# Design review: a two-helix minibinder against a helix-turn-helix protein from Hallerella

Target, the helix-turn-helix protein (possibly one domain of it): MAILIPLEVMTERPLANRILRDVLIYLRKEQNISQETLAKLSDVSRTHISRLETCAESATLETLSKILQGTGTSWETFGALMEQMQQKQLGNSPLSMVAEPKGPHWSEKL

Starting binder, 86 residues: HSSASEEERERLMRALFRMFRVFNNAVRLDMQLRRLARALRRGGGGGGDEEEEEEEEREALEEFLRFAREFAEFMRRMARSADDDD

Predicted structure:
């Protein structure tokens, strides 16, 4: 019996990029601002913000720092939002049993 | 006030590690998910794509390692800034 995997998972952008997208959209919408306004506030190009919000690329930590500063968001709030969006992504996926971590074996090197 | 500044920096460092943990989990889960999706495609009529998929996995790992190095550098700069900013 095969595990049910949504077909979108086979063609989707990386999970990390999708989580970041959801957090960035949330932060921008909470402030009720456009991508262009966020770009001005964070000193990040609008094209770059658009690519992050469409999962076309990942962000550097410098870019994230600029966006958080521009939205008045603490790293604590950002981390909590990242966890929330990750839980939503995993909670909506039938892969939670397969994806359930047993422990960070390769991340321990950090 | 020096103590308060140090506590604030410790909170910042903890928040950054929390963010990194989420990111790290997402990369690991994505790699497992892609391996599973590949297995389902091979069961349905695979062939030809195995080398390309291994290349994608290697590139994703390399990108993650690059991000991990950037994270370590960023954390180091944040620690130095706390000492030099005063």
């Amino acid at each position: 019996m095969a595990i049910l995997i949504p077909l979108e998972v086979m063609t989707e952008r990386p999970l990390a990029n999708r989580i970041l997208r959801d957090v960035l959209i949330y932060l921008r919408k909470e402030q009720n601002i456009s991508q262009e306004t966020l770009a001005k506030l964070s000193d990040v190009s609008r094209t770059h913000i658009s690519r992050l919000e469409t999962c076309a690329e990942s962000a550097t930590l410098e870019t994230l720092s600029k966006i958080l500063q521009g939205t008045g968001t603490s790293w604590e709030t950002f981390g909590a939002l990242m966890e929330q969006m990750q839980q939503k992504q995993l909670g909506n996926s039938p892969l939670s049993m397969v994806a359930e971590p047993k422990g960070p074996h390769w991340s321990e090197k950090l | 006030h020096s103590s308060a500044s140090e506590e604030e920096r410790e909170r910042l460092m903890r928040a950054l590690f929390r963010m990194f943990r989420v990111f790290n989990n997402a990369v690991r889960l994505d790699m497992q998910l892609r391996r599973l999706a590949r297995a389902l495609r091979r069961g349905g009529g695979g062939g030809g794509d195995e080398e390309e998929e291994e290349e994608e996995e290697r590139e994703a790992l390399e990108e993650f390692l690059r991000f991990a190095r950037e994270f370590a550098e960023f954390m180091r700069r944040m620690a130095r800034s706390a000492d030099d900013d005063d």

Every structure and every change in binding described here is computed, not measured.

## 1. E70R

The first mutant replaces E70, on the binder's second helix, with arginine. Predicted affinity is lower, so the starting design remains the baseline. Neither version gives a pose that can be trusted, so the contacts cannot explain the result. The replacement does reverse the side chain's charge, from negative to positive.

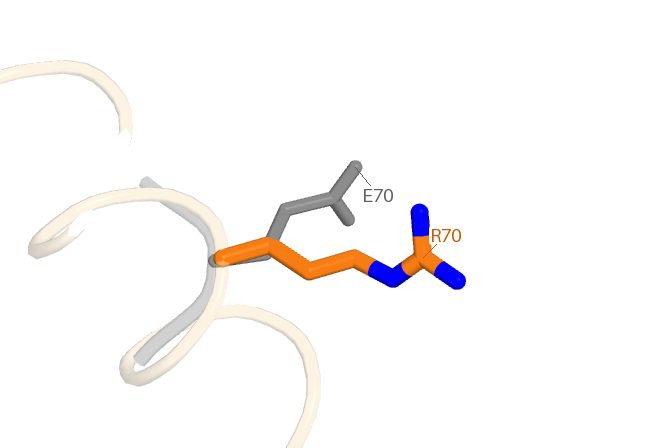
E70R, with the old side chain in gray and the new one in orange; target residues are blue in these close-ups, but none is close enough to be drawn here. These views use one predicted model apiece and draw its polar contacts as dashes; some don't hold up in repeat predictions, and the text doesn't count them.

## 2. E70D

The same position now receives aspartate, which keeps the negative charge on a shorter side chain. This mutant is predicted to bind better than the starting design and becomes the baseline. D70 sits against the target's T60 and L61, and its side chain hydrogen-bonds to the backbone of L61. The shorter acid probably suits this close spot, though E70 has no reliable pose for comparison.

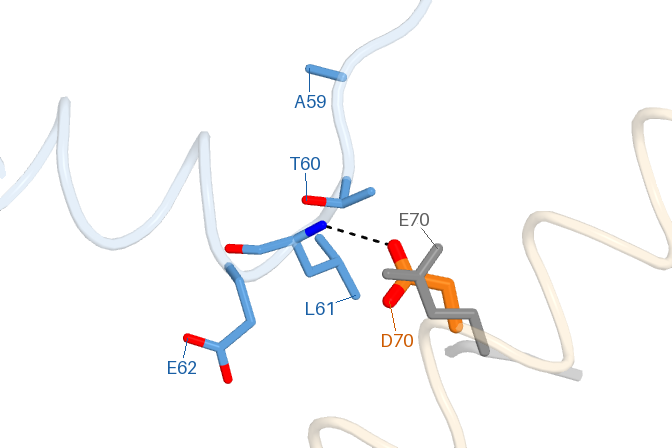
E70D beside the target's A59, T60, L61 and E62.

## 3. V22P/D30F

Both replacements fall on the binder's first helix. Together they are predicted to diminish binding severely, and the baseline stays. In the baseline, V22 lies against the target's M82, E83 and Q86, and its backbone hydrogen-bonds to Q86, while D30 touches the target's L15. The mutant has no dependable pose. Proline fits poorly in the middle of a helix, which may be part of the problem, but the effect of D30F cannot be separated from it.

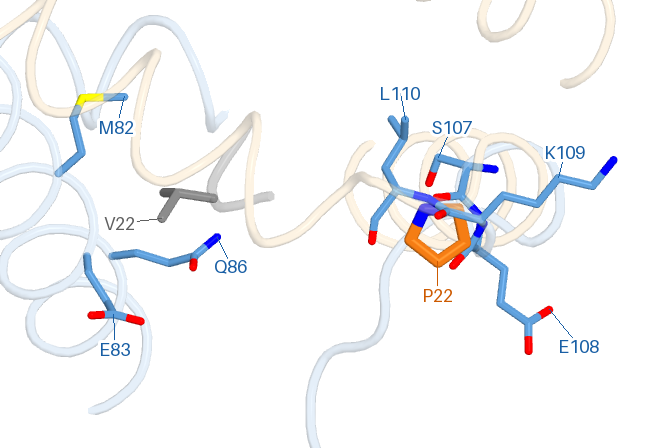
V22P, laid onto the earlier pose, near the target's M82, E83, Q86 and S107 to L110.

## 4. F17L/F74H

F17 is on the first helix and F74 on the second. With both replaced, the modelled interaction gets far weaker, and the baseline is kept. F17 has no lasting contact with the target, whereas F74 rests on the target's L61, E62, S65 and W75. The mutant's pose is too uncertain to show what H74 does. Histidine is more polar than phenylalanine, and so perhaps a poorer partner for L61 and W75.

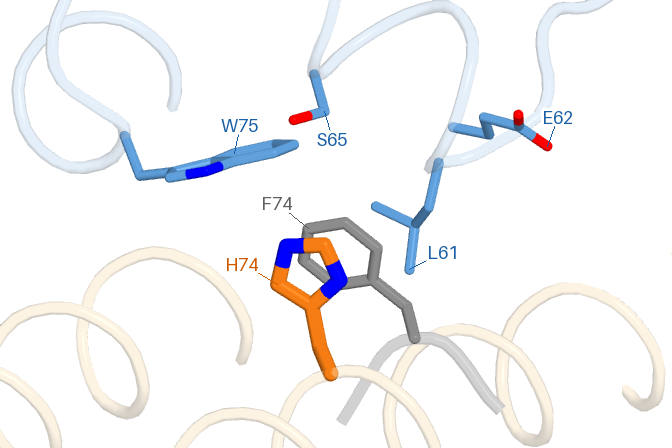
F74H beside the target's L61, E62, S65 and W75.

## 5. R41M/F71E

R41 lies near the end of the first helix, and F71 is on the second. This pair is computed to be highly unfavorable, and the baseline does not change. R41 makes only slight contact with the target's M10, while F71 packs against the target's L61. The model cannot place the mutant reliably. A likely reason is that glutamate puts a negative charge where the aromatic ring met a nonpolar leucine.

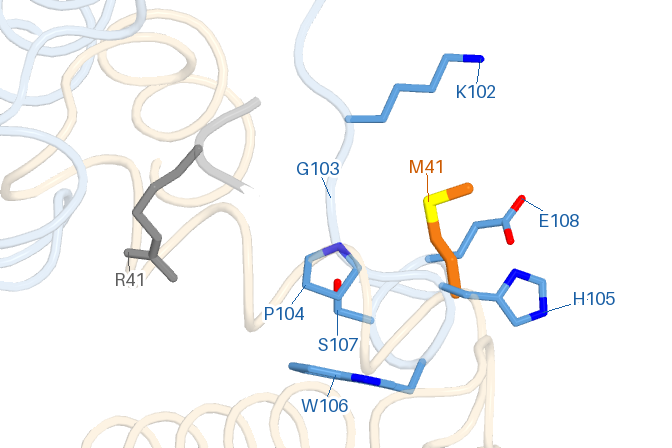
R41M, laid onto the earlier pose, near the target's K102 to E108.

## 6. L29H/D49L

L29 is on the first helix, and D49 is in the loop between the helices. Predicted affinity is far higher, and both replacements enter the baseline. L29 touches the target's L90 and P101; H29 instead packs against L15, L90, S93 and L95 and hydrogen-bonds to S93. Position 49 meets nothing on the target before or after.

Elsewhere, V22 reaches the target's I19, D30's side chain hydrogen-bonds to the backbone of L15, and L33 meets P94. A15 loses E76, and R34 loses its hydrogen bond to the backbone of E12. Histidine can offer both a ring and a polar group, which may suit this mixed patch, though the two replacements were not tested apart.

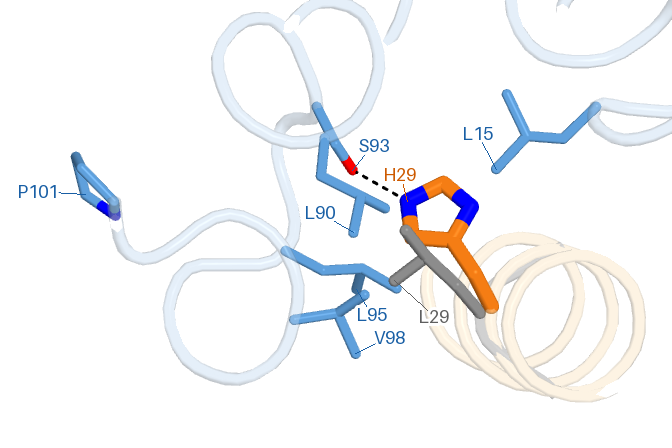
L29H among the target's L15, L90, S93, L95, V98 and P101.

## 7. A39D/F74M

A39 is on the first helix and has no steady target contact in either form; F74 is on the second. The pair is predicted to boost binding and becomes part of the baseline. M74 keeps the target's L61 and W75 but gives up E62 and S65.

The pose shifts as well. F67 now packs on the target's L61 and L64, and F71 on W75, while L16 loses W75, L36 loses L95 and D70 loses T60. Flexible, nonpolar methionine may let the neighboring rings settle better, but A39D could also contribute.

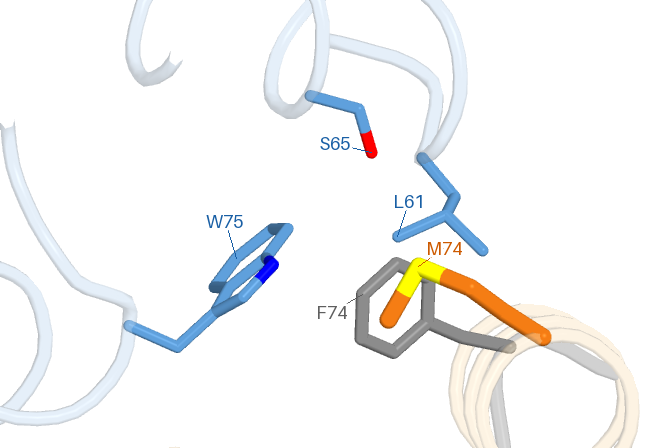
F74M beside the target's L61, S65 and W75, with the old binder laid onto the new pose.

## 8. R18L/N24L/L33F/M74W

Three replacements are on the first helix and one, M74W, is on the second. Predicted affinity is far lower, and the baseline stands. R18 packs on the target's G79, A80 and E83 and forms a salt bridge with E83. L33 covers V9, P94 and L95, M74 covers L61 and W75, and N24 has no lasting contact. None of the new side chains has a reliable position. Leucine cannot replace arginine's charge opposite E83, a plausible cost among four simultaneous changes.

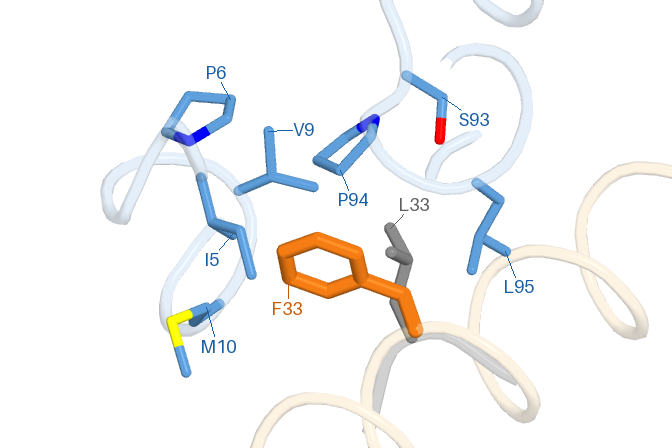
L33F near the target's I5, P6, V9, M10, S93, P94 and L95.

## 9. R18Q/A37L/D70E/F71Y

Two replacements fall on each helix. The modelled interaction becomes far weaker, and the baseline is retained. Q18 still packs on the target's G79 and E83 and hydrogen-bonds to E83, but the salt bridge is gone. L37 adds the target's I5 to the M10 contact that A37 already had.

On the second helix, E70 has only marginal contact with the target's A59, T60 and L61, where D70 packed on L61. Y71 loses W75 and hardly meets L61. Q32 also loses L95, and F67 loses L64. Uncharged glutamine is probably a weaker partner for E83, but the blame cannot be divided among the four.

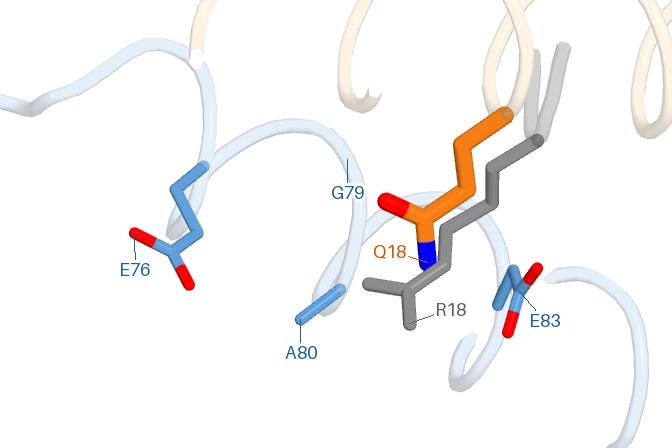
R18Q near the target's E76, G79, A80 and E83.

## 10. V22A/L40W

Both positions are on the first helix. This mutant is computed to be highly unfavorable, so the baseline holds. V22 packs on the target's I19, M82, E83 and Q86, and its backbone hydrogen-bonds to Q86. L40 has no steady target contact. No trustworthy pose remains after the change. Alanine has less nonpolar surface to offer this patch, which may matter, although the bulky W40 could be equally responsible.

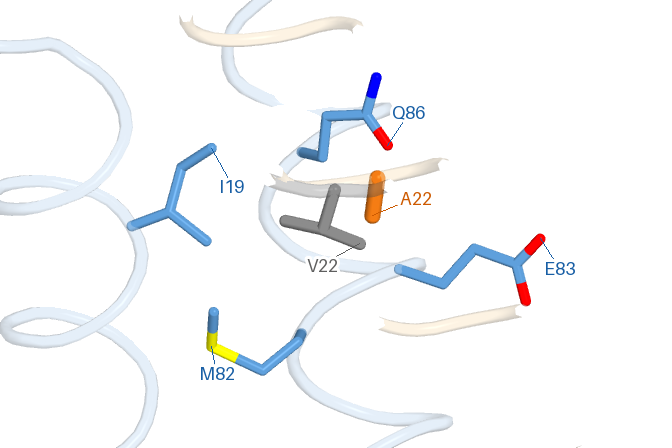
V22A near the target's I19, M82, E83 and Q86.

## 11. N24A/M74I

N24 is on the first helix and touches nothing lasting on the target, before or after; M74 is on the second. Binding is predicted to drop sharply, and the baseline is unchanged. I74 keeps the target's L61 but loses W75.

The pose moves: A15 gains E76, L16 gains W75 and M19 gains L61, while L33 loses V9, F67 loses L64 and F71 loses W75. Branched isoleucine is less flexible than methionine, which may limit its reach to W75.

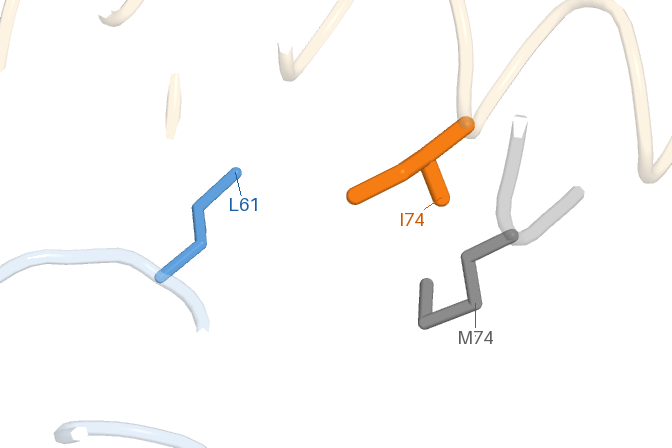
M74I beside the target's L61, with the old binder laid onto the new pose.

## 12. F20V/F71Y

F20 is on the first helix and F71 on the second. Predicted affinity is again far lower, and the baseline stays. Position 20 has no steady target contact in either form. F71, however, packs on the target's L61 and W75, and Y71 keeps neither; F23 also loses the target's A16. The added polarity of tyrosine may be unwelcome beside L61 and W75, though F20V is not ruled out as a cause.

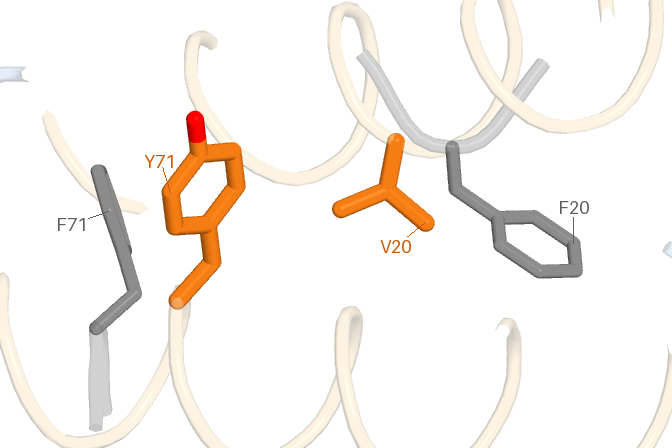
F71Y and F20V, with the old binder laid onto the new pose and no target residue close enough to be drawn.

## 13. L40I/F67Y

L40 is on the first helix and F67 on the second. The mutant is predicted to bind less well than the baseline, which is kept. Position 40 again has no steady contact. F67 packs on the target's L61, L64 and W75; Y67 trades these for hydrogen bonds to S58 and to the backbone of A59. The new polar contacts apparently do not repay the lost nonpolar packing.

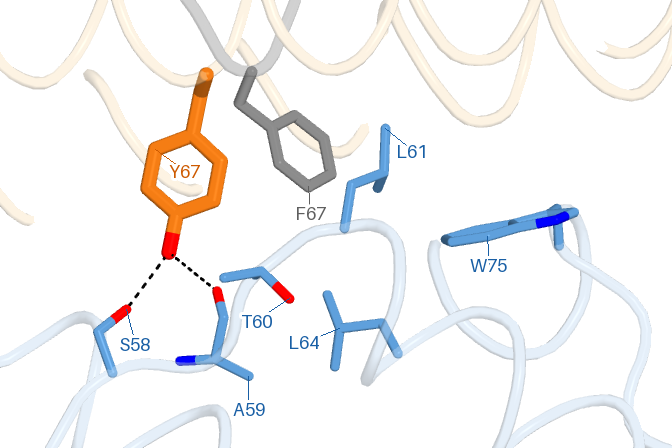
F67Y near the target's S58, A59, T60, L61, L64 and W75.

## 14. M19V/A26M

Both replacements are on the first helix. Together they are predicted to diminish binding greatly, leaving the baseline as it was. V19 keeps the target's W75 and F78. M26 keeps L15 and A16 and adds I19 and Q86. A15 also gains E76, L16 gains W75 and F23 gains M82. The contacts do not explain this result, since the list grows while the prediction worsens.

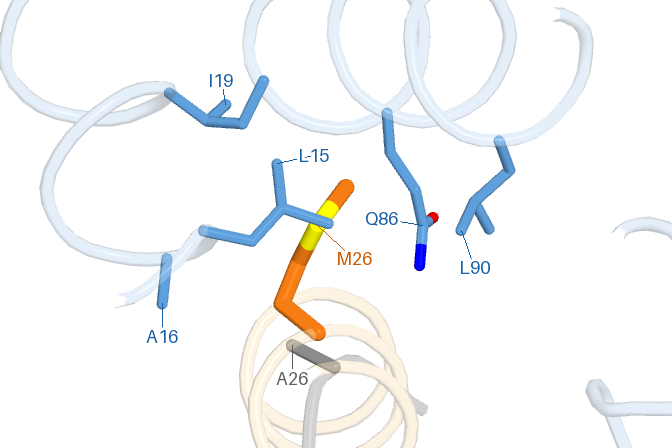
A26M among the target's L15, A16, I19, Q86 and L90.

## 15. D30N/R34Q

These two positions are one turn apart on the first helix. The modelled interaction gets far weaker, and the baseline remains. N30 still hydrogen-bonds through its side chain to the backbone of the target's L15, but it now packs on P14 rather than L15. Position 34 has no steady contact in either form. The contact changes are small for so large a drop; the loss of D30's negative charge is one possible reason.

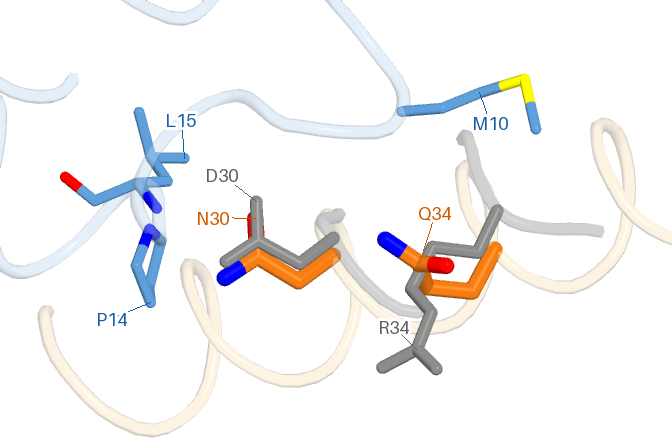
D30N and R34Q near the target's M10, P14 and L15.

## 16. N25Q/A26L

Neighbors on the first helix change together here. The pair is computed to be strongly unfavorable, and the baseline stands. N25 only grazes the target's Q86, while A26 fits against L15 and A16. The mutant has no dependable pose. Leucine is much larger than alanine and may crowd this spot.

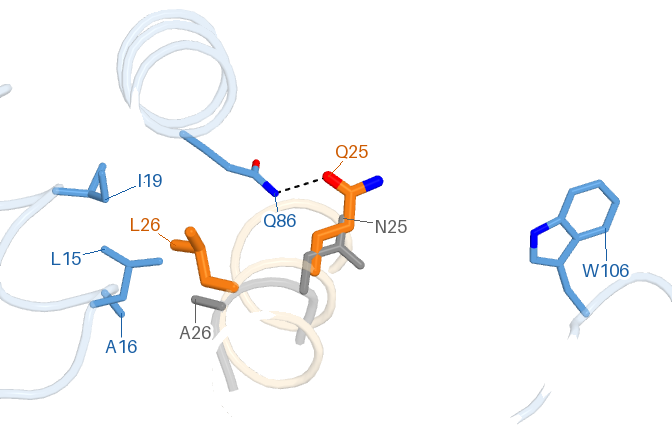
A26L and N25Q near the target's L15, A16, I19, Q86 and W106.

## 17. R14L/V22M/L40T/F67Y

Three replacements are on the first helix and F67Y is on the second. Predicted affinity falls far below that of the baseline, which is retained. R14 forms a salt bridge with the target's E76. V22 and F67 hold the nonpolar contacts already described, and L40 has none that last. The mutant cannot be placed with confidence. Leucine cannot form R14's salt bridge, one likely loss among several.

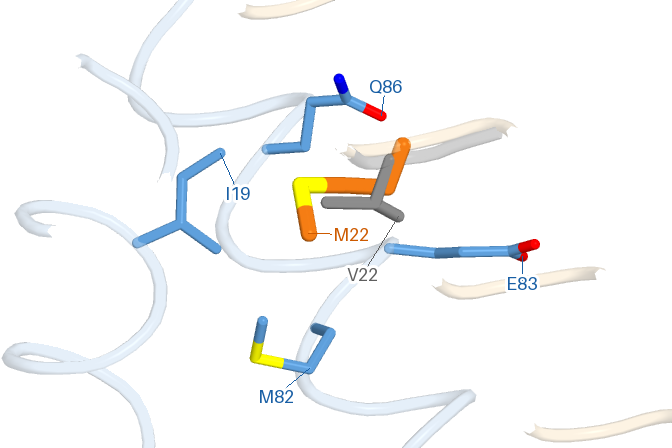
V22M near the target's I19, M82, E83 and Q86.

## 18. A15G/R34F/A60I/E63D

Two replacements fall on each helix. The mutant is predicted to bind better, and all four enter the baseline. G15 has only light contact with the target's W75, E76 and G79, where A15 packed on W75. F34 finds no steady partner. I60 newly packs on P14, and D63 keeps E63's hydrogen bond to S58 while also packing on it.

Nearby, L16 gains the target's W75, and F23 gains L64 and M82, while F71 loses W75. Isoleucine's larger nonpolar surface may help at P14, but no single replacement can claim the gain.

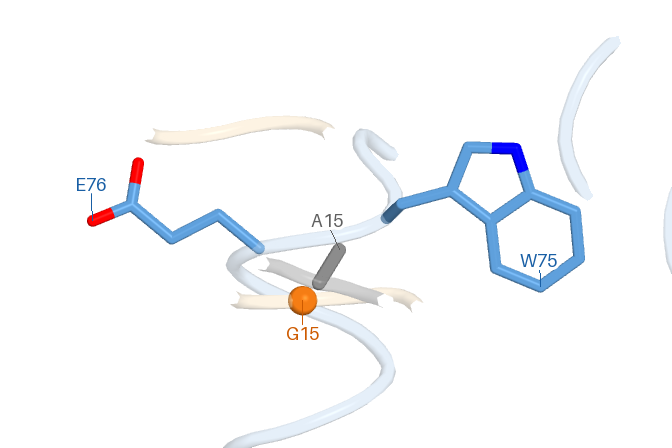
A15G beside the target's W75 and E76.

## 19. L16M/A26F/D30V/E56I

The first three positions are on the first helix, and E56 is on the second. Predicted affinity is far lower, and the baseline stays. L16 packs on the target's W75, and A26 on L15 and A16. D30 touches P14 and L15 and hydrogen-bonds to the backbone of L15, while E56 barely reaches M10 and E12. The mutant yields no reliable pose. Valine's side chain cannot make D30's hydrogen bond, a probable contributor.

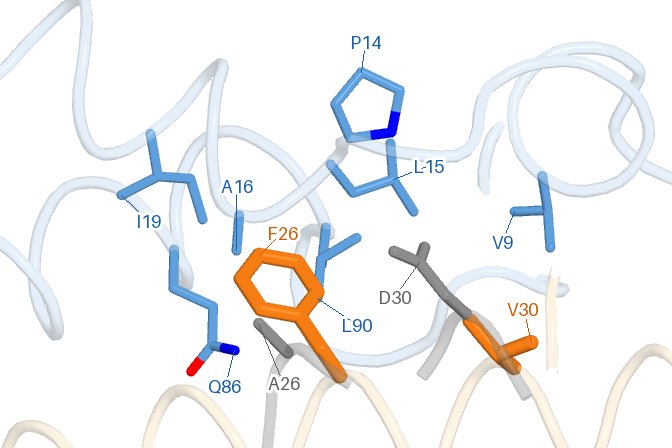
A26F and D30V near the target's V9, P14, L15, A16, I19, Q86 and L90.

## The best design

The best design is the baseline set by A15G/R34F/A60I/E63D, which also carries E70D, L29H/D49L and A39D/F74M. Its predicted affinity is far higher than that of the starting design, and its modelled interface is confident.

Final binder: HSSASEEERERLMRGLFRMFRVFNNAVRHDMQLFRLARDLRRGGGGGGLEEEEEEEEREILEDFLRFARDFAEMMRRMARSADDDD

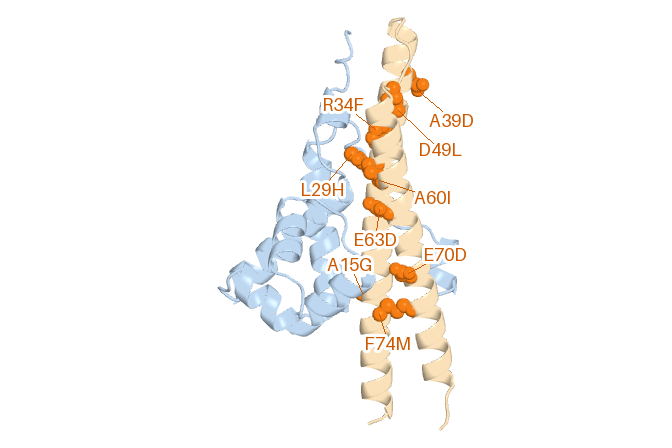
The whole final complex, with the target in pale blue, the binder in pale orange and the side chains that differ from the start as orange spheres.

## What this target wants from a binder

The predictions favor a first helix that carries most of the interface. Its arginines R11, R14, R18 and R21 face the target's acidic E76 and E83. Replacements at R14 and R18 accompany large predicted losses, so positive charge looks worth keeping there.

Further along, the predictions favor valine at 22, small alanine at 26 and aspartate at 30. Every alternative tried at these positions comes with a far weaker prediction, but always alongside other changes. H29 is favored near L15, L90, S93 and L95, with the caveat that it arrived with D49L.

On the second helix, the target's L61, L64 and W75 favor nonpolar side chains: phenylalanine at 67 and 71, and methionine at 74. Tyrosine at 67 or 71, glutamate at 71, and histidine, tryptophan or isoleucine at 74 all appear in mutants predicted to be worse. Aspartate is favored at 70, where arginine alone is worse than the original glutamate. I60 and D63 make sensible contacts with P14 and S58, but their separate value is untested.

The predictions advise against proline at 22, bulk at 26, and polar or charged groups facing L61 and W75. They also caution against counting contacts alone: A26M, paired with M19V, gains several and is still predicted to bind far less well.